The target is an endonuclease domain-containing protein from Alphaproteobacteria, and the sequence used here may be just one domain of it.

Target sequence: MYEFAKAMRNDPTDAEYRLWYHLSNRQLLNHKFRRQHPIPPYIVDFCCIEKKIIIELDGGQHAEDGHAIYDKKRDEFLKNAGYDVIRFWNQEVMKNIDSVIETILYKLEHKY

The binder is a nanobody, a single antibody domain with three recognition loops (CDR1, CDR2 and CDR3) on a supporting framework.

Starting nanobody sequence: EVQLVESGGGLVQAGGSLRLSCVASGIDIIDHLMAWYRQPPGNERDWVATIVGSPKFYADSVKGRFTVSRDNAKNTLYLQMNSLEPEDTATYYCWDVSNDIWGQGTLVTVSS

Numbering runs sequentially along each chain and follows no antibody scheme. All structures and all shifts in binding described here are computed, and none has been confirmed by measurement.

The site on the target centers on a stretch made of His37, Pro38, Ile39, Pro40, Pro41 and Tyr42, which passes from a strand through a short loop into another strand. Around it lie the helical residues Ile49, Lys73, Phe77, Asn80 and Ala81, the strand residues Arg34 and Lys52, and Tyr83 in a loop.

In the starting model, the nanobody's framework residues Tyr37 and Trp47 rest against the target's Pro40, with Trp47 also reaching Pro41. The nanobody's Thr50 hydrogen-bonds to the backbone of that same Pro40, while its Leu33, Val52 and Phe57 gather around the target's Phe77. From CDR3, Trp95 covers the target's His37 and Pro38, Val97 meets Ile39 and Pro40, and Asp100 pairs with Arg34. Each round alters the nanobody and compares the result with the reference, meaning the best design so far.

In round 1, Leu33Tyr + Val52Met, taken together, appears to disfavor binding strongly in the prediction. In the reference, Leu33 of CDR1 and Val52 of CDR2 both lean on the target's Phe77, and Val52 also touches Ala81. The variant cannot be placed on the target with confidence, so it has no new contacts to read. Both replacements are larger and may crowd the same patch, but the pair does not reveal which is responsible. The starting design remains the reference.

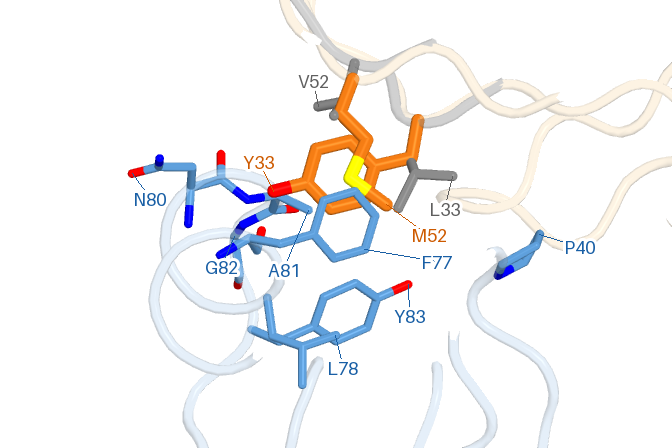
Leu33Tyr + Val52Met laid onto the reference pose near the target's Pro40, Phe77, Ala81 and Tyr83, with old side chains in gray, new ones in orange and target residues in blue. Here and below, any dashes link polar atoms that lie close in one sampled model; some don't hold up in repeat predictions, and the text doesn't count them.

Round 2 checks Asp100Asn in silico, and it looks like an upgrade in predicted binding. Asp100, in CDR3, forms a salt bridge with the target's Arg34 and lies against Ile49. Asparagine has a similar shape without the charge, and it keeps no consistent contact with the target.

The whole pose shifts, however. The nanobody's Leu33 moves from the target's Phe77 to Ile39, its Ala35 meets Pro40, and its Phe57 reaches Asn80. Meanwhile, Val52 lets go of the target's Phe77, and Thr50 loses its packing against Pro40 but keeps the hydrogen bond. One reading is that giving up the salt bridge lets the nanobody settle into a better overall fit. Asp100Asn is carried forward.

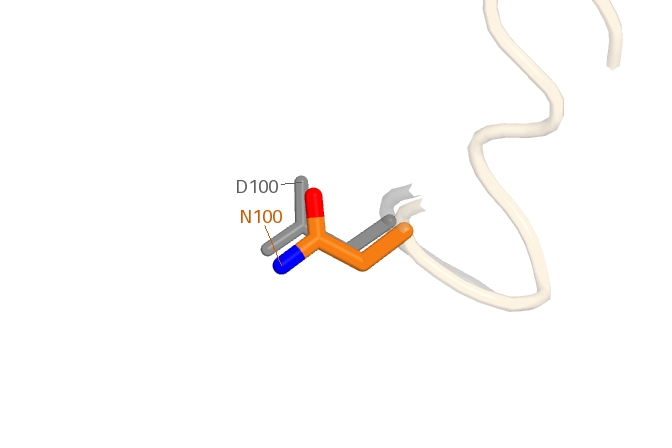
Asp100Asn, with the earlier binder laid onto the new pose and no target residue near enough to be drawn.

In round 3, swapping in Leu33Gln is predicted to leave the nanobody a much weaker binder. Leu33 now sits against the target's Ile39 and Pro40, and with glutamine no reliable pose emerges. Those target side chains are hydrocarbon and cannot hydrogen-bond to an amide, so burying a polar group against them is probably costly. The reference keeps leucine.

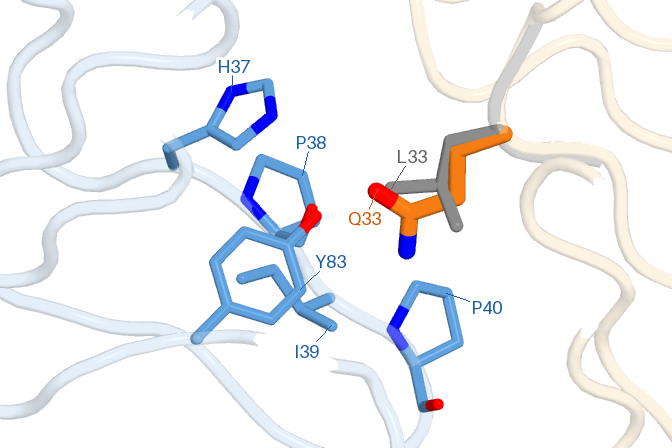
Leu33Gln laid onto the reference pose beside the target's Pro38, Ile39, Pro40 and Tyr83.

For round 4 the change is Ser98Arg, and the computed verdict is strongly destabilizing for binding. Ser98, in CDR3, only grazes the target's Arg34, and the arginine variant finds no convincing placement. A long, positively charged side chain next to another arginine would invite repulsion, which is a likely explanation. The change is dropped.

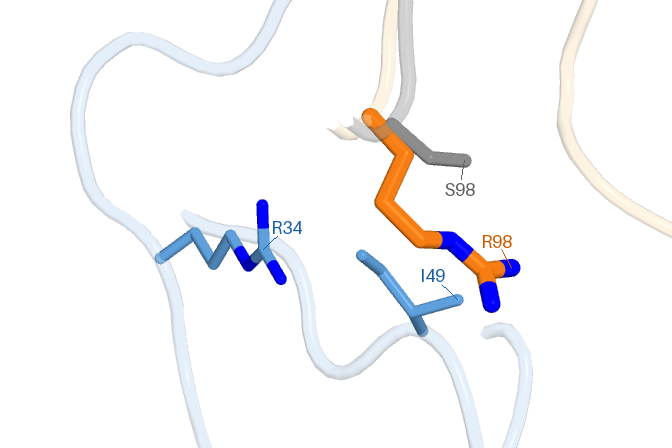
Ser98Arg laid onto the reference pose near the target's Arg34 and Ile49.

Taken on its own in round 5, Phe57Leu appears to favor binding in the model. Phe57, in CDR2, lies along the target's Phe77, Asn80 and Ala81. Leucine keeps Phe77 and trades the others for Tyr42, while the nanobody's nearby Pro55 comes to rest on Phe77 as well. The smaller, still hydrophobic side chain may fit better between the target's aromatic rings and let the loop draw closer. Phe57Leu joins Asp100Asn in the reference.

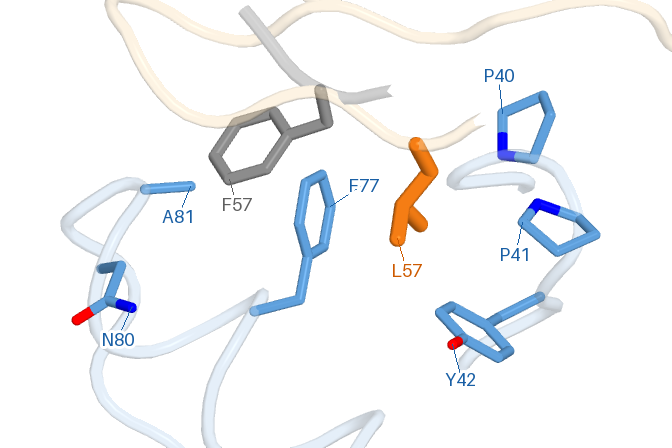
Phe57Leu among the target's Pro41, Tyr42, Phe77, Asn80 and Ala81.

Round 6 puts Thr50Ser through the calculation, and it looks like a large downgrade in binding. Both threonine and serine at this CDR2 position hydrogen-bond to the backbone of the target's Pro40, so the contacts do not explain the loss. Threonine's extra methyl group might fill a small space or steady the hydroxyl. Either way, preserving a hydrogen bond does not guarantee an equivalent design, and Thr50 stays.

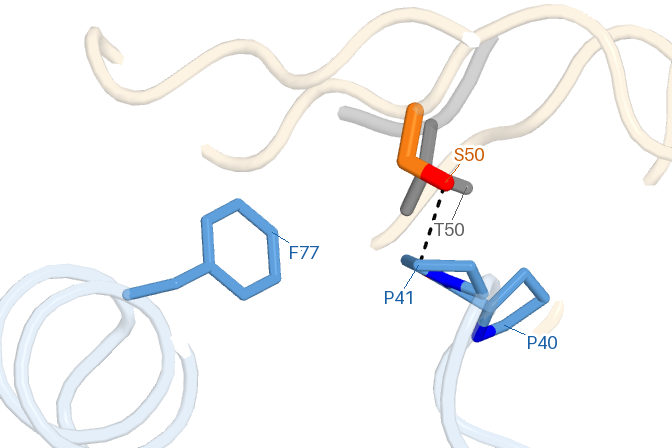
Thr50Ser near the target's Pro40, Pro41 and Phe77.

In round 7, swapping in Val52Leu is expected to leave the nanobody about as good a binder as before. Val52 touches the target's Ala81, whereas the longer leucine also reaches Phe77 and Tyr83. There is evidently room for it in the model, yet the wider contact brings no clear benefit. The reference keeps valine.

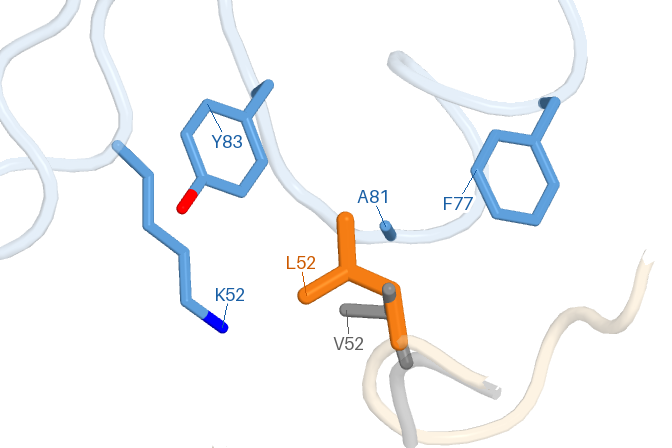
Val52Leu beside the target's Lys52, Phe77, Ala81 and Tyr83.

The change in round 8 is Ser98Ile, with a predicted verdict of neutral for binding. Serine merely brushes the target's Arg34 and Ile49. Isoleucine nestles against Ile49, and its backbone makes a hydrogen bond to Arg34. An uncharged hydrophobic side chain seems acceptable where arginine was not, but these contacts are not enough to displace the reference.

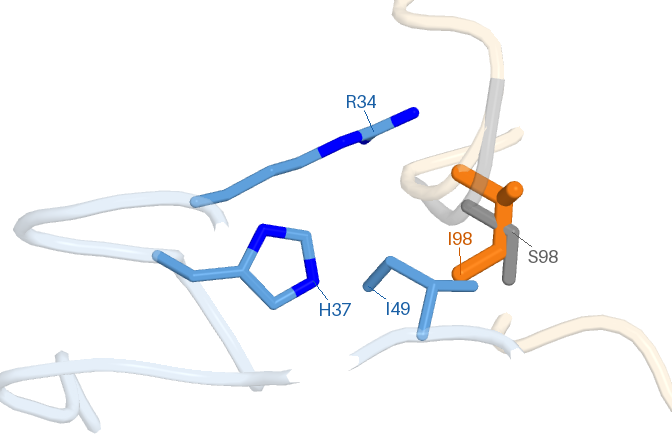
Ser98Ile next to the target's Arg34, His37 and Ile49.

Taken as a pair in round 9, Asp31Val + Thr50Pro appears to work strongly against predicted binding. Asp31, in CDR1, has only a glancing contact with the target's Lys52, while Thr50 supplies the hydrogen bond to the target's Pro40. The variant yields no trustworthy pose. Proline lacks a hydroxyl and constrains the backbone, which makes it the likelier culprit given how poorly even serine fares there. Still, the valine is not tested separately, and neither change is kept.

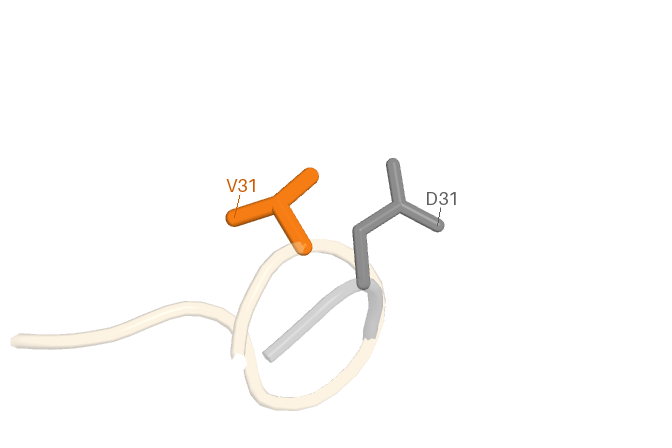
Asp31Val laid onto the reference pose, with no target residue close enough to be drawn.

Round 10 tests Asp31Glu in silico, and for binding it looks like a wash. Glutamate keeps the negative charge and adds length, but the faint contact with the target's Lys52 gives way to no lasting contact at all. Position 31 seems to lie at the margin of the interface, and the reference is unchanged.

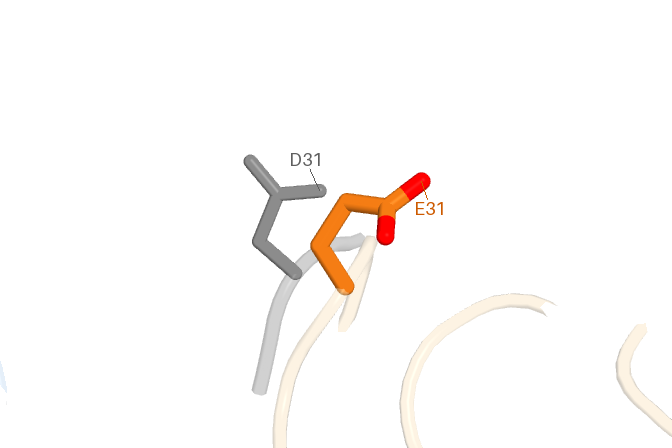
Asp31Glu, with no target residue within drawing range.

In round 11, swapping in Ala35Pro is predicted to make the nanobody a far weaker binder. Ala35, at the end of CDR1, lightly touches the target's Pro40, and the proline variant has no dependable pose. Proline removes a backbone hydrogen-bond donor and may distort the strand that also carries the nanobody's Leu33 and Tyr37. A residue with little direct contact can still matter structurally, and alanine is retained.

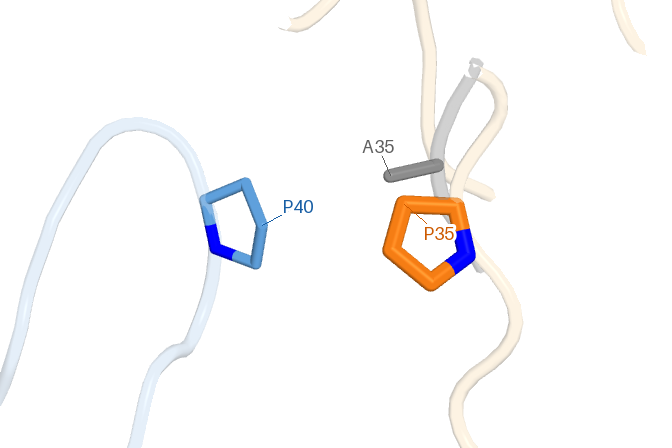
Ala35Pro beside the target's Pro40.

Round 12 brings Trp95Phe, and the modelled verdict is sharply destabilizing for binding. Trp95, in CDR3, lies across the target's Pro38 and Pro40, whereas phenylalanine holds no stable contact. Proline rings pack well against aromatic faces, and tryptophan's broad double ring can probably span a gap that a single ring cannot. Trp95 stays.

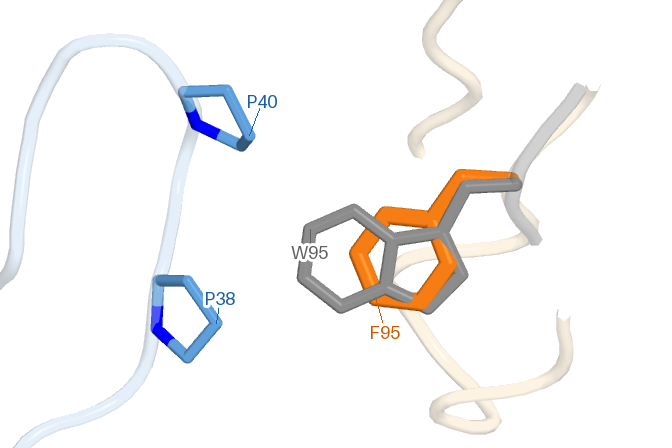
Trp95Phe near the target's Pro38 and Pro40.

Taken together in round 13, Leu33Ser + Ser98Tyr appears to disfavor binding in the prediction, though less severely than Leu33Gln. Where Leu33 presses on the target's Ile39, serine hardly reaches it. Tyr98 makes a firmer contact with the target's Ile49 than Ser98 does, and the nanobody's Leu57 picks up Pro41. Lost hydrophobic packing at position 33 would fit the glutamine result, but the tyrosine could also contribute. The pair is set aside.

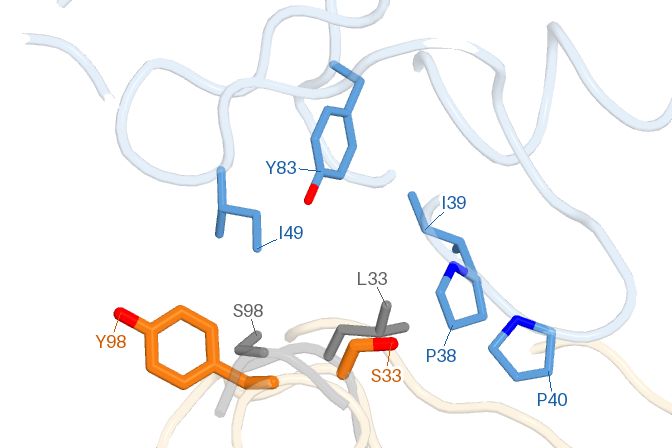
Leu33Ser + Ser98Tyr with the target's Pro38, Ile39, Pro40, Ile49 and Tyr83.

Round 14 runs Leu33Ile through the calculation, and binding looks essentially unchanged. Isoleucine sits against the target's Ile39 just as leucine does, and the nanobody's Ser98 settles onto the target's Ile49. Alongside the earlier variants, this suggests that position 33 needs a medium-sized aliphatic side chain, with some freedom in its branching. Leucine remains in the reference.

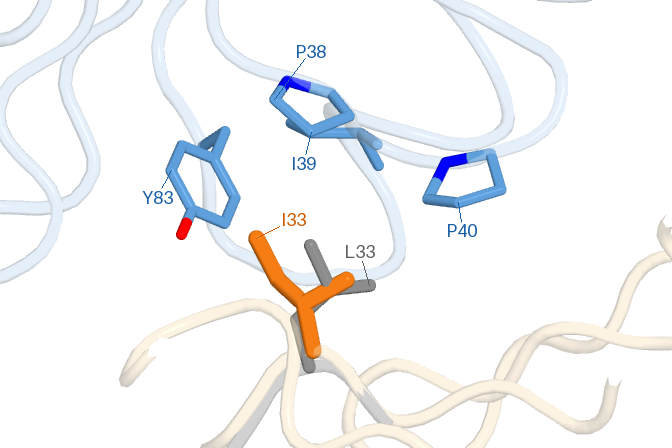
Leu33Ile beside the target's Pro38, Ile39, Pro40 and Tyr83.

In round 15, swapping in Val52Lys + Leu57Ile is expected to leave a much weaker binder. In the reference, Val52 contacts the target's Ala81, and Leu57 contacts Tyr42 and Phe77. With both replaced, no credible pose is found. Lysine would bring a charge to a largely hydrophobic patch near the target's own Lys52, and isoleucine's branch close to the backbone might fit the aromatic rings poorly. Their effects cannot be separated, and both are dropped.

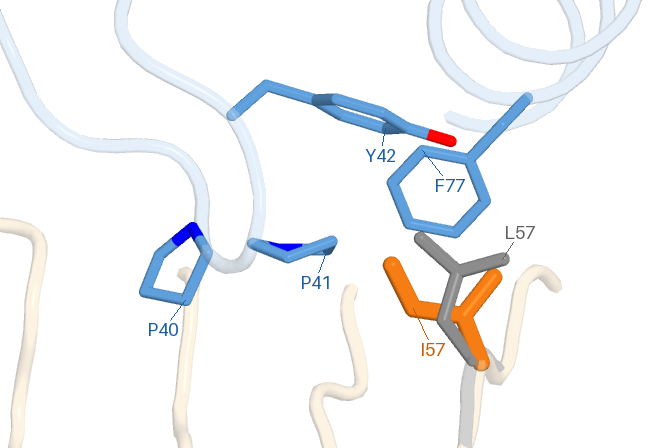
Leu57Ile laid onto the reference pose among the target's Pro40, Pro41, Tyr42 and Phe77.

For round 16 the change is Trp95Thr, and the computed verdict is heavily destabilizing for binding. The tryptophan's contacts with the target's Pro38 and Pro40 disappear, and threonine forms nothing steady in their place. Since phenylalanine also fares badly, the size and shape of tryptophan probably matter beyond aromatic character alone. The reference stands.

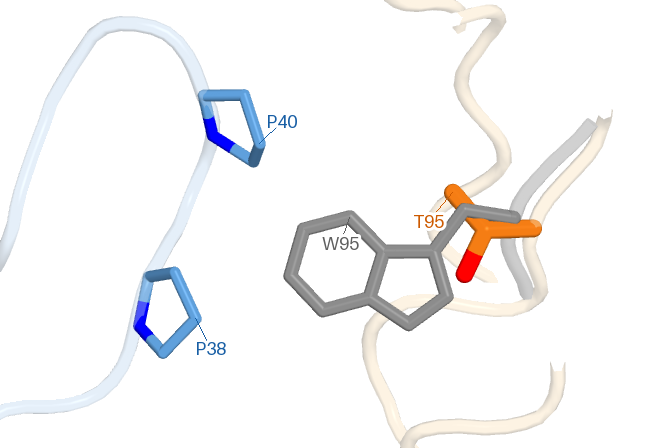
Trp95Thr near the target's Pro38 and Pro40.

Taken together in round 17, Asp31Gln + Ser98Ile appears to favor binding in the prediction. Gln31 gives up aspartate's slight contact with the target's Lys52 and gains no consistent partner. Ile98 again replaces serine's light touches with packing on the target's Ile49 and a backbone hydrogen bond to Arg34. Because Ser98Ile alone is neutral, the gain seems to depend on the glutamine, by itself or in combination, although the contacts do not show how. Both changes are carried forward.

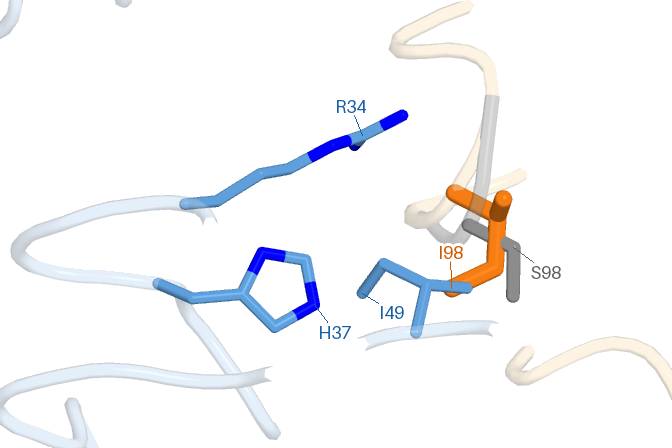
Ser98Ile with the target's Arg34, His37 and Ile49.

That design is the best overall, carrying Asp31Gln + Phe57Leu + Ser98Ile + Asp100Asn. It is predicted to bind far better than the starting nanobody, though confidence in its modelled interface is only moderate.

Final nanobody sequence: EVQLVESGGGLVQAGGSLRLSCVASGIDIIQHLMAWYRQPPGNERDWVATIVGSPKLYADSVKGRFTVSRDNAKNTLYLQMNSLEPEDTATYYCWDVINNIWGQGTLVTVSS

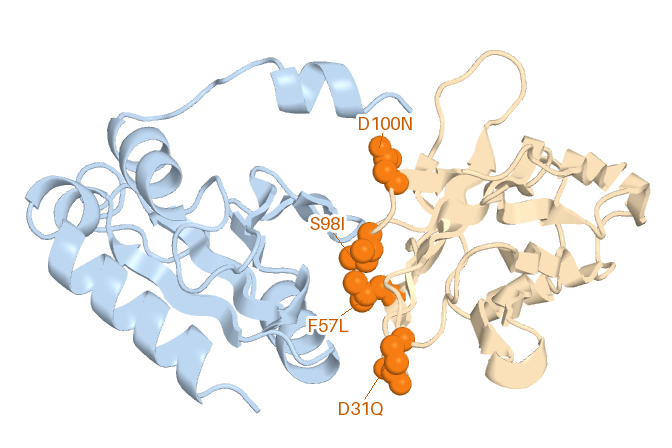
The whole final complex, with the target in pale blue, the nanobody in pale orange and the side chains that differ from the start as orange spheres.

For this target, the predictions favor a binder that closely covers the stretch from Pro38 to Pro41. On the nanobody, that means tryptophan at 95, threonine at 50 for the hydrogen bond to the target's Pro40 backbone, and leucine or isoleucine at 33 against the target's Ile39. The nanobody's Tyr37, Trp47 and Val97 also pack on the prolines, though they were never varied.

Around the target's Tyr42, Phe77 and Ala81, the predictions favor leucine over phenylalanine at nanobody position 57, with valine or leucine at 52 and Pro55 lying alongside. Near the target's Arg34 and Ile49, they favor neutral asparagine over aspartate at 100, and isoleucine at 98 when accompanied by glutamine at 31. The nanobody's Lys63 sits close to the target's Lys73, a pairing of like charges that remains untested.

The predictions argue against a polar side chain at nanobody position 33, arginine at 98, proline at 35, and smaller replacements for Thr50 or Trp95. Tyrosine at 33, proline at 50 and methionine or lysine at 52 are also suspect, but each was seen only alongside another change.